Q: What is the target, and where does the binder sit?

A: It is an HPt domain-containing protein from Planctomycetaceae. The site is mostly helical, with aromatic and aliphatic side chains alongside several acidic ones.

Q: The target sequence, possibly one domain of the protein, is: MTILVNSNASNDVSSLVKSIYADEADFQELLEYFVSALPERRMQLLAGMEEGDLFTLKSVAHQLKGAGGGYGYPGLTERAQQLEMACRAEKHAEIPGTLKNLVSYIDQICR

The starting minibinder, 65 residues long, is: NSSAIEKFYEIFDRLMERLKKEAEKAEKDDDSGDSDAEEVIKELVERLEQIFRMLEDFLTFSENN

Predicted complex (target, then binder):
Amino acid sequence: MTILVNSNASNDVSSLVKSIYADEADFQELLEYFVSALPERRMQLLAGMEEGDLFTLKSVAHQLKGAGGGYGYPGLTERAQQLEMACRAEKHAEIPGTLKNLVSYIDQICR
Amino acid sequence: NSSAIEKFYEIFDRLMERLKKEAEKAEKDDDSGDSDAEEVIKELVERLEQIFRMLEDFLTFSENN
């Protein structure tokens, strides 16, 4: 009960992003495996940004773009594509925003 | 990774068993199997294809760890 203040302070609806396959019982365990692997990718993205490592950002974004399609997260694919494109074109001014959008979306999948 | 492969195998086996039952139903009942069983078979095939795509992505995704 004392934790209710923390959920109010968070104020975002971080668990609202569901896979397009979320209602398919046959896919539930596979979706859970995918979602359980997202925090590591999130850490890799943040570390790559901190180190200025565009190759890591591009590589992880590329992986998320492909996996987003396969696991039914088109919003993940879209945001990952934007970060990948910004990294590939070395548009340094666009990278922080595209990274924030991608990481925020991962948080909405994972909560 | 062997736990995840076991999960894929379990799901695949379950879907293949359903596909087998629908195919046997379609062969048994000429008329009722023409439209309804064919639609169910098509859906099961699509689910199997999606499972293979998920397996491919999982293997690629996990190898980067």

What kind of evidence do we have?

A: Every structure and binding outcome here comes from computation, and nothing is measured. Each step applies swaps to the current lead, meaning the best binder so far, and is compared with it.

Q: Step 1 makes A4L, Q50V and F61L. What happens?

A: Binder A4 touches target Y33, Q50 hydrogen-bonds to target Y21 and the G70 backbone, and F61 nestles among target F34, A37, R41 and L64. Predicted affinity is about the same, so the start remains the current lead. L4 keeps its contact, V50 meets target Y21 and F27 without hydrogen bonds, and L61 reaches only target R41. Those bonds may be dispensable, or gains and losses may cancel.

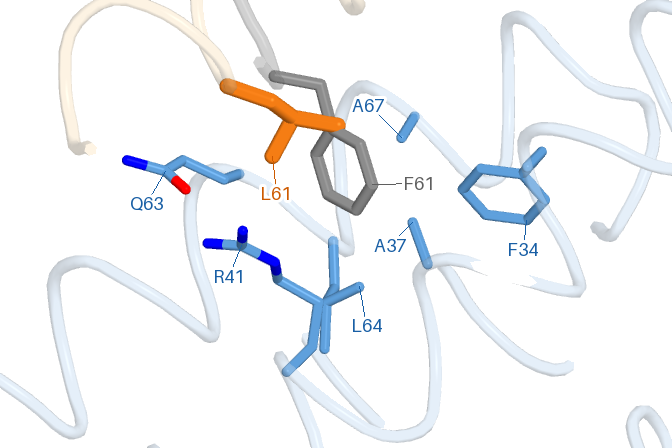
F61L is shown with the old side chain gray, the new one orange, and target residues, including F34 and R41, blue. Throughout, dashed lines are the polar contacts of just the one model drawn; the text counts only contacts that most of the models share.

Q: What about I11L and I51S in step 2?

A: Binder I11 lies against target D26 and L30, and I51 against target F27. The modelled interaction gets weaker, and both swaps are dropped. The variant has no reliable placement; losing nonpolar contact with target F27 is one possible cause.

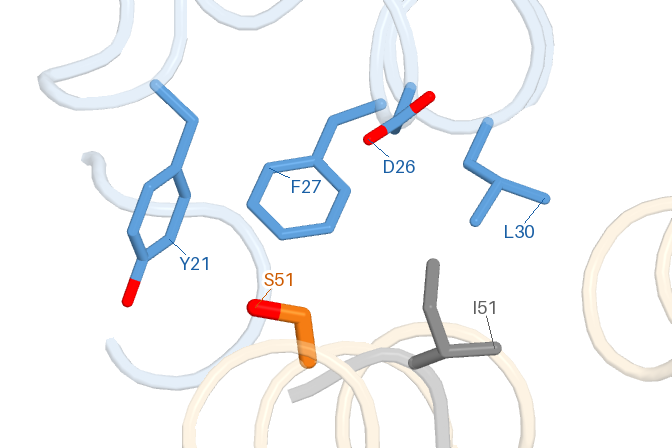
I51S is overlaid on the earlier pose, near target F27 and L30.

Q: Step 3 pairs F8I with R47Y. How does it fare?

A: Binder F8 has no consistent target contact, while R47 forms salt bridges to target E24 and D26 and touches F27. Predicted affinity decreases, so the start stays. The bound arrangement is uncertain, but neutral tyrosine cannot replace those salt bridges, which may matter.

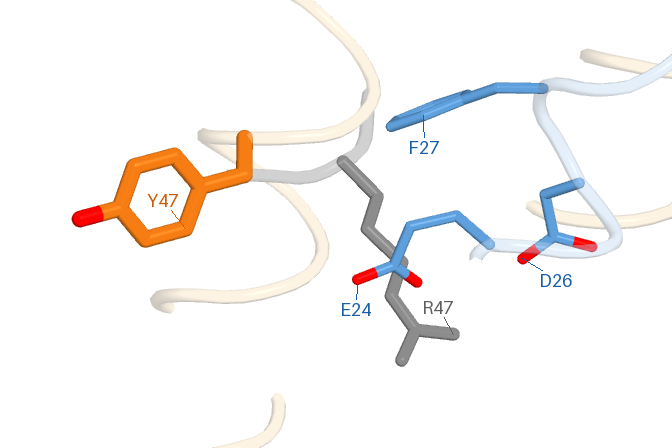
R47Y is overlaid on the earlier pose, beside target E24, D26 and F27.

Q: And step 4, with E10L, R47H, D57E and F61Y?

A: Binder E10 sits near the like-charged target E29 and D57 touches target Y71, with R47 and F61 placed as before. The result is a weaker modelled interaction, and nothing is kept. No dependable pose emerges. Histidine, being mostly uncharged, may pair poorly with the target's acids, though any of the swaps could contribute.

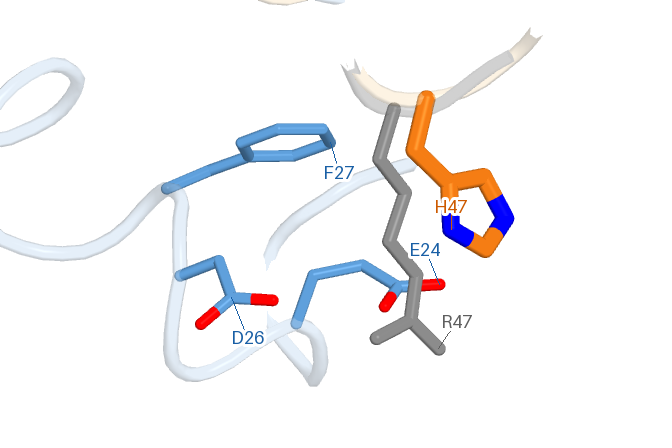
R47H is superimposed on the earlier pose, with target E24, D26 and F27.

Q: Step 5 brings R47K, Q50I and S62M. What follows?

A: Binder R47 bridges target E24 and D26, Q50 contacts target Y21, F27 and G70, and S62 has no regular partner. Predicted affinity increases, and all three swaps enter the current lead. K47 preserves the salt bridges, I50 rests on target Y21 and F27 without glutamine's hydrogen bonds, and M62 finds no lasting contact. A nonpolar side chain plausibly suits those rings, although its effect is not isolated.

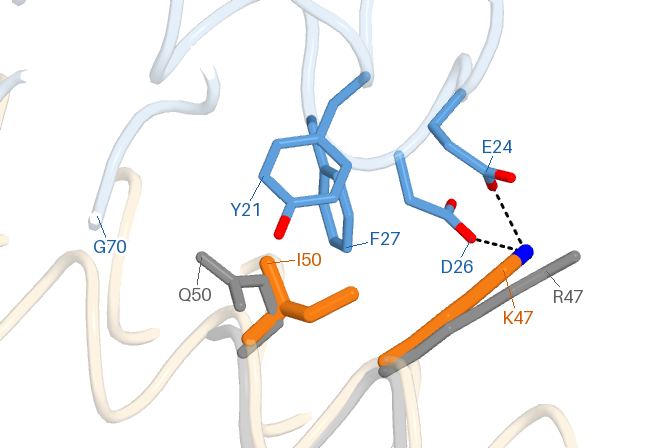
Q50I and R47K appear with target Y21, E24, D26 and F27.

Q: What do F8L and F61N do in step 6?

A: Binder F8 now touches target L30, and F61 meets target F34, A37, R41, Q63 and A67. The modelled interaction gets much weaker, and the pair is discarded. With no trustworthy pose, one can only infer that small, polar asparagine may be a poor substitute for a broadly packed ring.

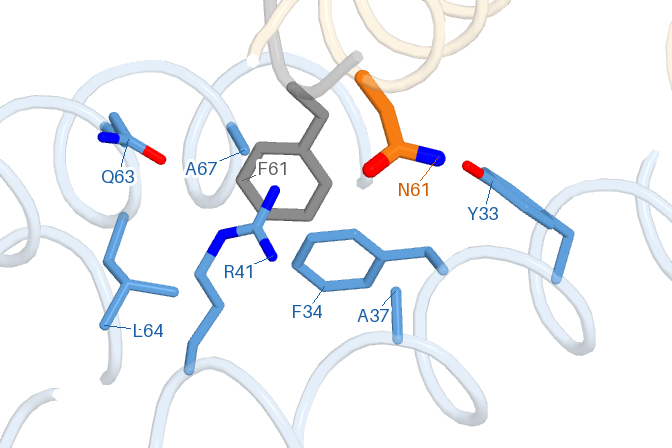
F61N is overlaid on the earlier pose, among target F34, A37, R41 and A67.

Q: Step 7 combines I11L and K47Q. What is the prediction?

A: Binder I11 touches target L30, and K47 pairs with target E24 and D26. Predicted affinity decreases sharply, so neither swap stays. The variant cannot be placed with confidence. Every variant lacking a full positive charge at binder position 47 fares worse, suggesting that the charge matters, but I11L also appears in the weaker step 2.

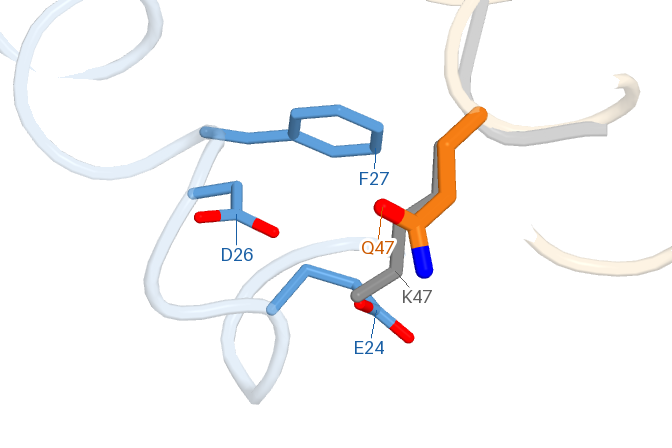
K47Q is superimposed on the earlier pose, near target E24, D26 and F27.

Q: How about D57N and F58L in step 8?

A: Binder D57 contacts target A67 and Y71, and F58 contacts target Y33. The modelled interaction is essentially unchanged, and the current lead stands. N57 retains only target A67, and L58 still meets target Y33. Added contacts, from binder I11 to target D26 and binder F61 to target L64, may offset the loss.

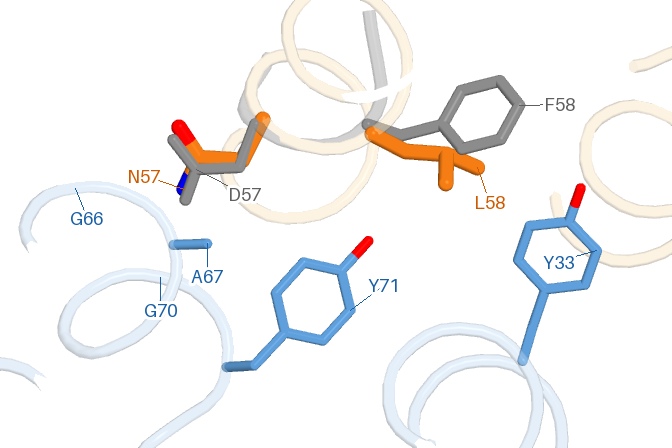
D57N and F58L appear with target Y33, A67 and Y71.

Q: Step 9 makes E46R and D57I. What comes of it?

A: Binder E46 has no stable partner, and D57 lies on target A67 and Y71. The modelled interaction gets stronger, and both swaps carry forward. I57 covers target G70 as well, a patch that probably suits a nonpolar group better than an acid. R46 makes no steady contact here, though its charge could complement the acidic target.

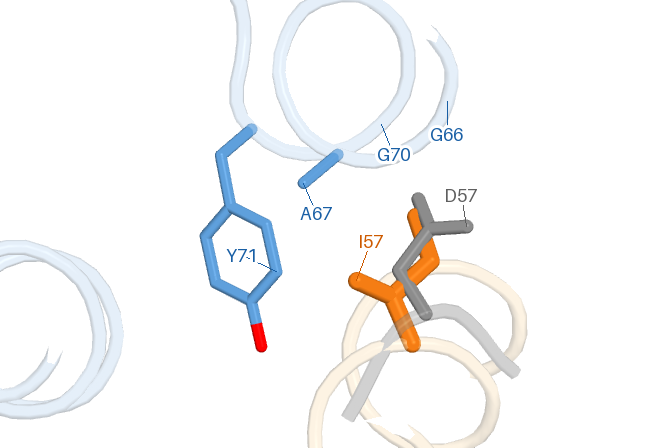
D57I is shown against target G66, A67, G70 and Y71.

Q: And I11Y with N65E in step 10?

A: Binder I11 touches target D26 and L30, and N65 hydrogen-bonds to target R41. Predicted affinity decreases, leaving the current lead in place. Y11 keeps the same neighbours, E65 only grazes target R41, and binder R18 loses its salt bridge to target D26. Either lost polar link might contribute.

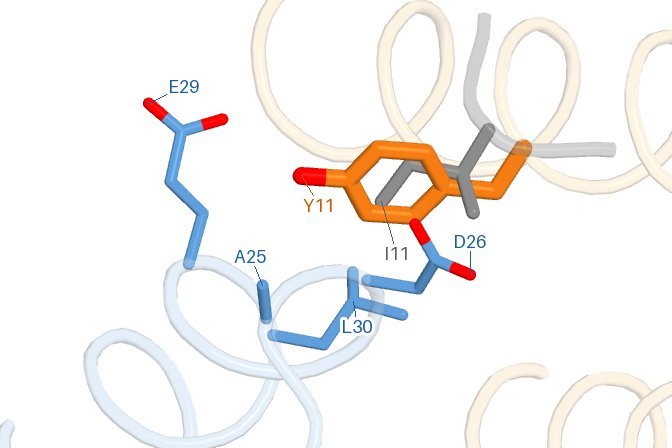
I11Y appears beside target D26, E29 and L30.

Q: Step 11 makes S3G, K7A, F58Y and N64G. How does that go?

A: Binder S3 hydrogen-bonds to target Y33, K7 forms a salt bridge with target E29, F58 brushes target Y33 and Y71, and N64 touches target Q63. Predicted affinity increases, making this the current lead. G3 bonds to target Y33 through the backbone, A7 touches target E29, Y58 skims target Y71, and G64 has no regular contact. These contacts do not explain the gain.

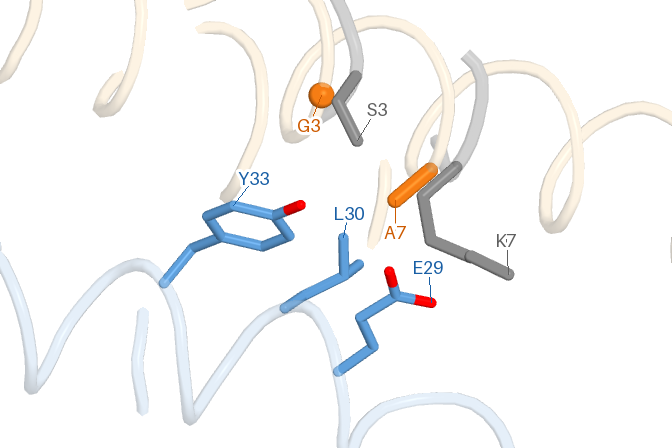
K7A and S3G appear with target E29, L30 and Y33.

Q: What happens with M54A, F61M and N65D in step 12?

A: Binder M54 spans target Y21, F27, L30 and Y71, F61 fills the patch around target F34, and N65 now lacks a steady partner. The modelled interaction gets far weaker, and all three are rejected. A54 keeps only target Y71 and M61 only target R41, while D65 pairs with target R41 but approaches the like-charged E40. Lost packing probably outweighs the new salt bridge.

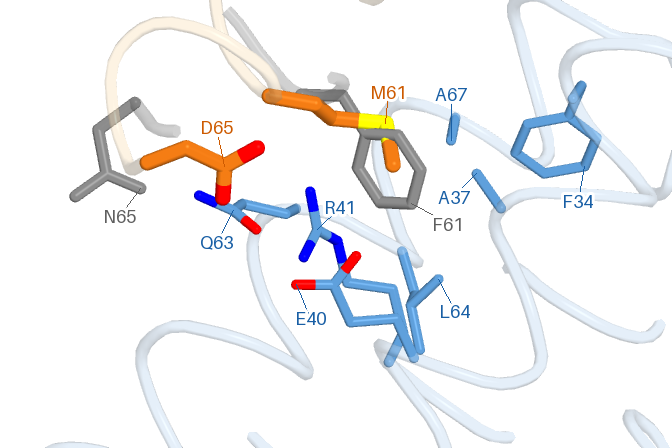
F61M and N65D are shown near target F34, E40 and R41.

Q: Step 13 tries A7T, I51A and M54F. What results?

A: Binder A7 touches target E29, I51 covers target F27 and L30, and M54 sits as before. There is a large decrease in predicted affinity, so nothing carries forward. T7 hydrogen-bonds to target E29 and F54 adds target L31 and G70, but A51 scarcely reaches target F27, and binder F8 leaves target L30. Alanine may leave a gap, or the rigid ring may fit less well than methionine.

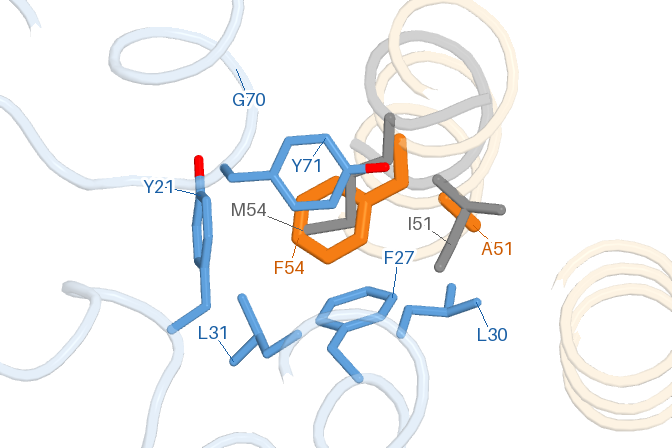
M54F and I51A appear among target Y21, F27, L30 and Y71.

Q: What about I57M and F61L in step 14?

A: Binder I57 touches target A67, G70 and Y71, and F61 meets target F34, A37, R41, Q63, L64 and A67. The modelled interaction gets stronger, and both join the current lead. M57 lies across target G66, A67 and Y71, L61 retains target F34, R41 and Q63, and binder Y58 settles against target Y71. Since F61L accompanies no gain in step 1, the benefit may come from methionine or the combined repacking.

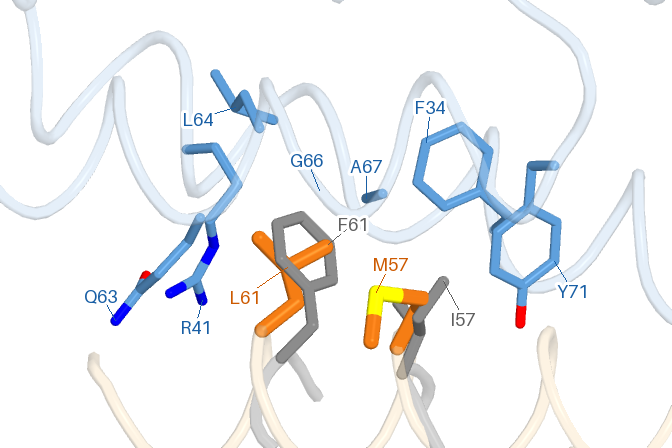
F61L and I57M appear with target F34, R41, G66, A67 and Y71.

Q: Step 15 makes A7K, E10D, E43R and N65K. What is the effect?

A: Binder A7 touches target E29 and Y33, E10 and E43 sit near target E29 and E24 respectively, and N65 grazes target R41 and Q44. Predicted affinity decreases greatly, and the set is dropped. K7 forms a salt bridge with target E29, D10 and R43 lack steady contacts, and K65 brushes target Q44. Binder Y58 loses target Y71, hinting at shifted packing, but the size of the decrease is unexplained.

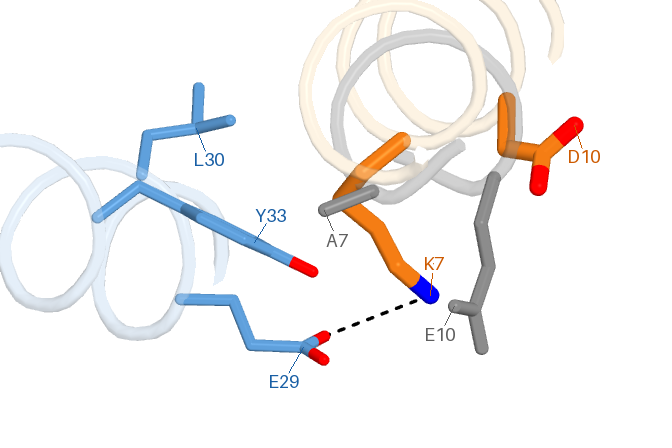
A7K and E10D are shown beside target E29, L30 and Y33.

Q: And A4Y, A7D, R18K and Y58L in step 16?

A: Binder A4 touches target Y33, A7 meets target E29 and Y33, R18 pairs with target D26, and Y58 rests on target Y71. The modelled interaction gets weaker, so the current lead holds. Y4 adds target L30 and a hydrogen bond to target Y71, and L58 keeps its contact. However, D7 puts an acid against target E29 and K18 loses the salt bridge, both plausible costs.

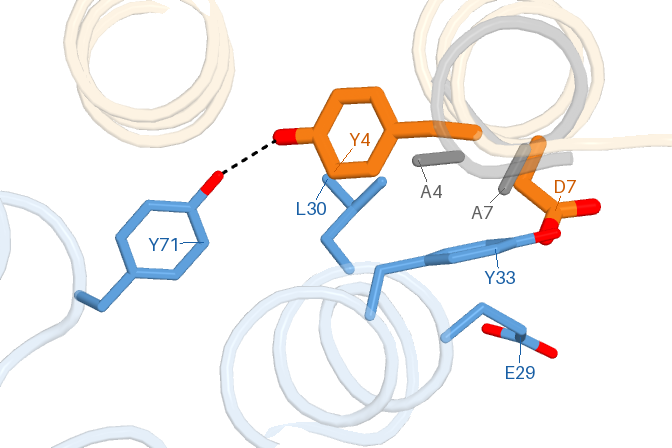
A4Y and A7D appear with target E29, L30, Y33 and Y71.

Q: Step 17 pairs L15K with R18Q. How does it compare?

A: Binder L15 lightly brushes target D26, with which R18 forms a salt bridge. Predicted affinity decreases steeply, and neither swap is kept. K15 gains a bridge to target D26, but Q18 makes none and binder R14 loses its own. One lysine apparently cannot stand in for the arginines.

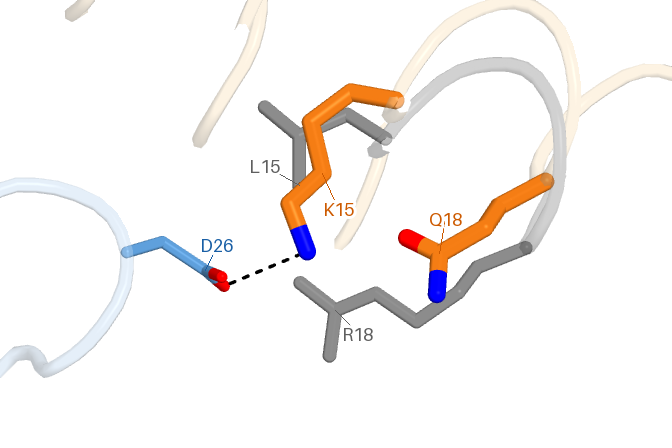
L15K and R18Q are shown with target D26.

Q: Which design comes out best overall?

A: The one from step 14, with a confidently modelled interface and much higher predicted affinity than the start. It carries S3G, K7A, E46R, R47K, Q50I, D57M, F58Y, F61L, S62M and N64G.

Its sequence is: NSGAIEAFYEIFDRLMERLKKEAEKAEKDDDSGDSDAEEVIKELVRKLEIIFRMLEMYLTLMEGN

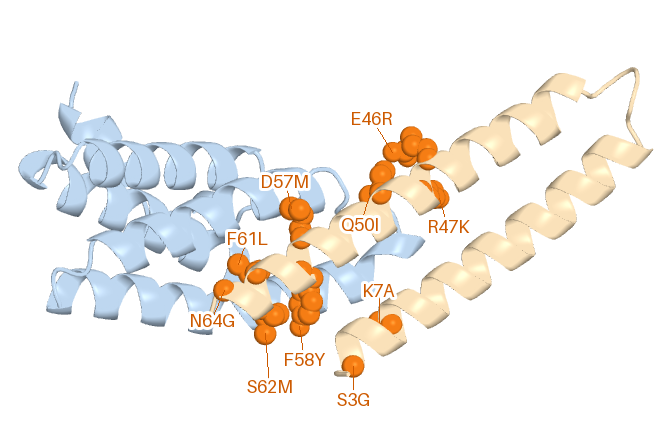
The final complex shows the target in pale blue and the binder in pale orange, with side chains that differ from the start as orange spheres.

Q: What does this target want from a binder?

A: The predictions favor a nonpolar helical face, with binder I50, I51 and M54 over target Y21, F27, L30 and Y71. Methionine or isoleucine at binder position 57 and leucine or phenylalanine at 61 extend it toward target A67 and F34. Beside that face, they favor positive charge toward target E24 and D26: lysine or arginine at binder position 47, supported in the final model by R14, R18 and R46.

Because the swaps come in groups, each preference is an inference. The predictions argue against shrinking binder positions 51 or 54, putting a small polar residue at 61, or neutralizing 47 or 18. An extra salt bridge elsewhere does not appear to compensate for disturbing that packing or those charge pairs.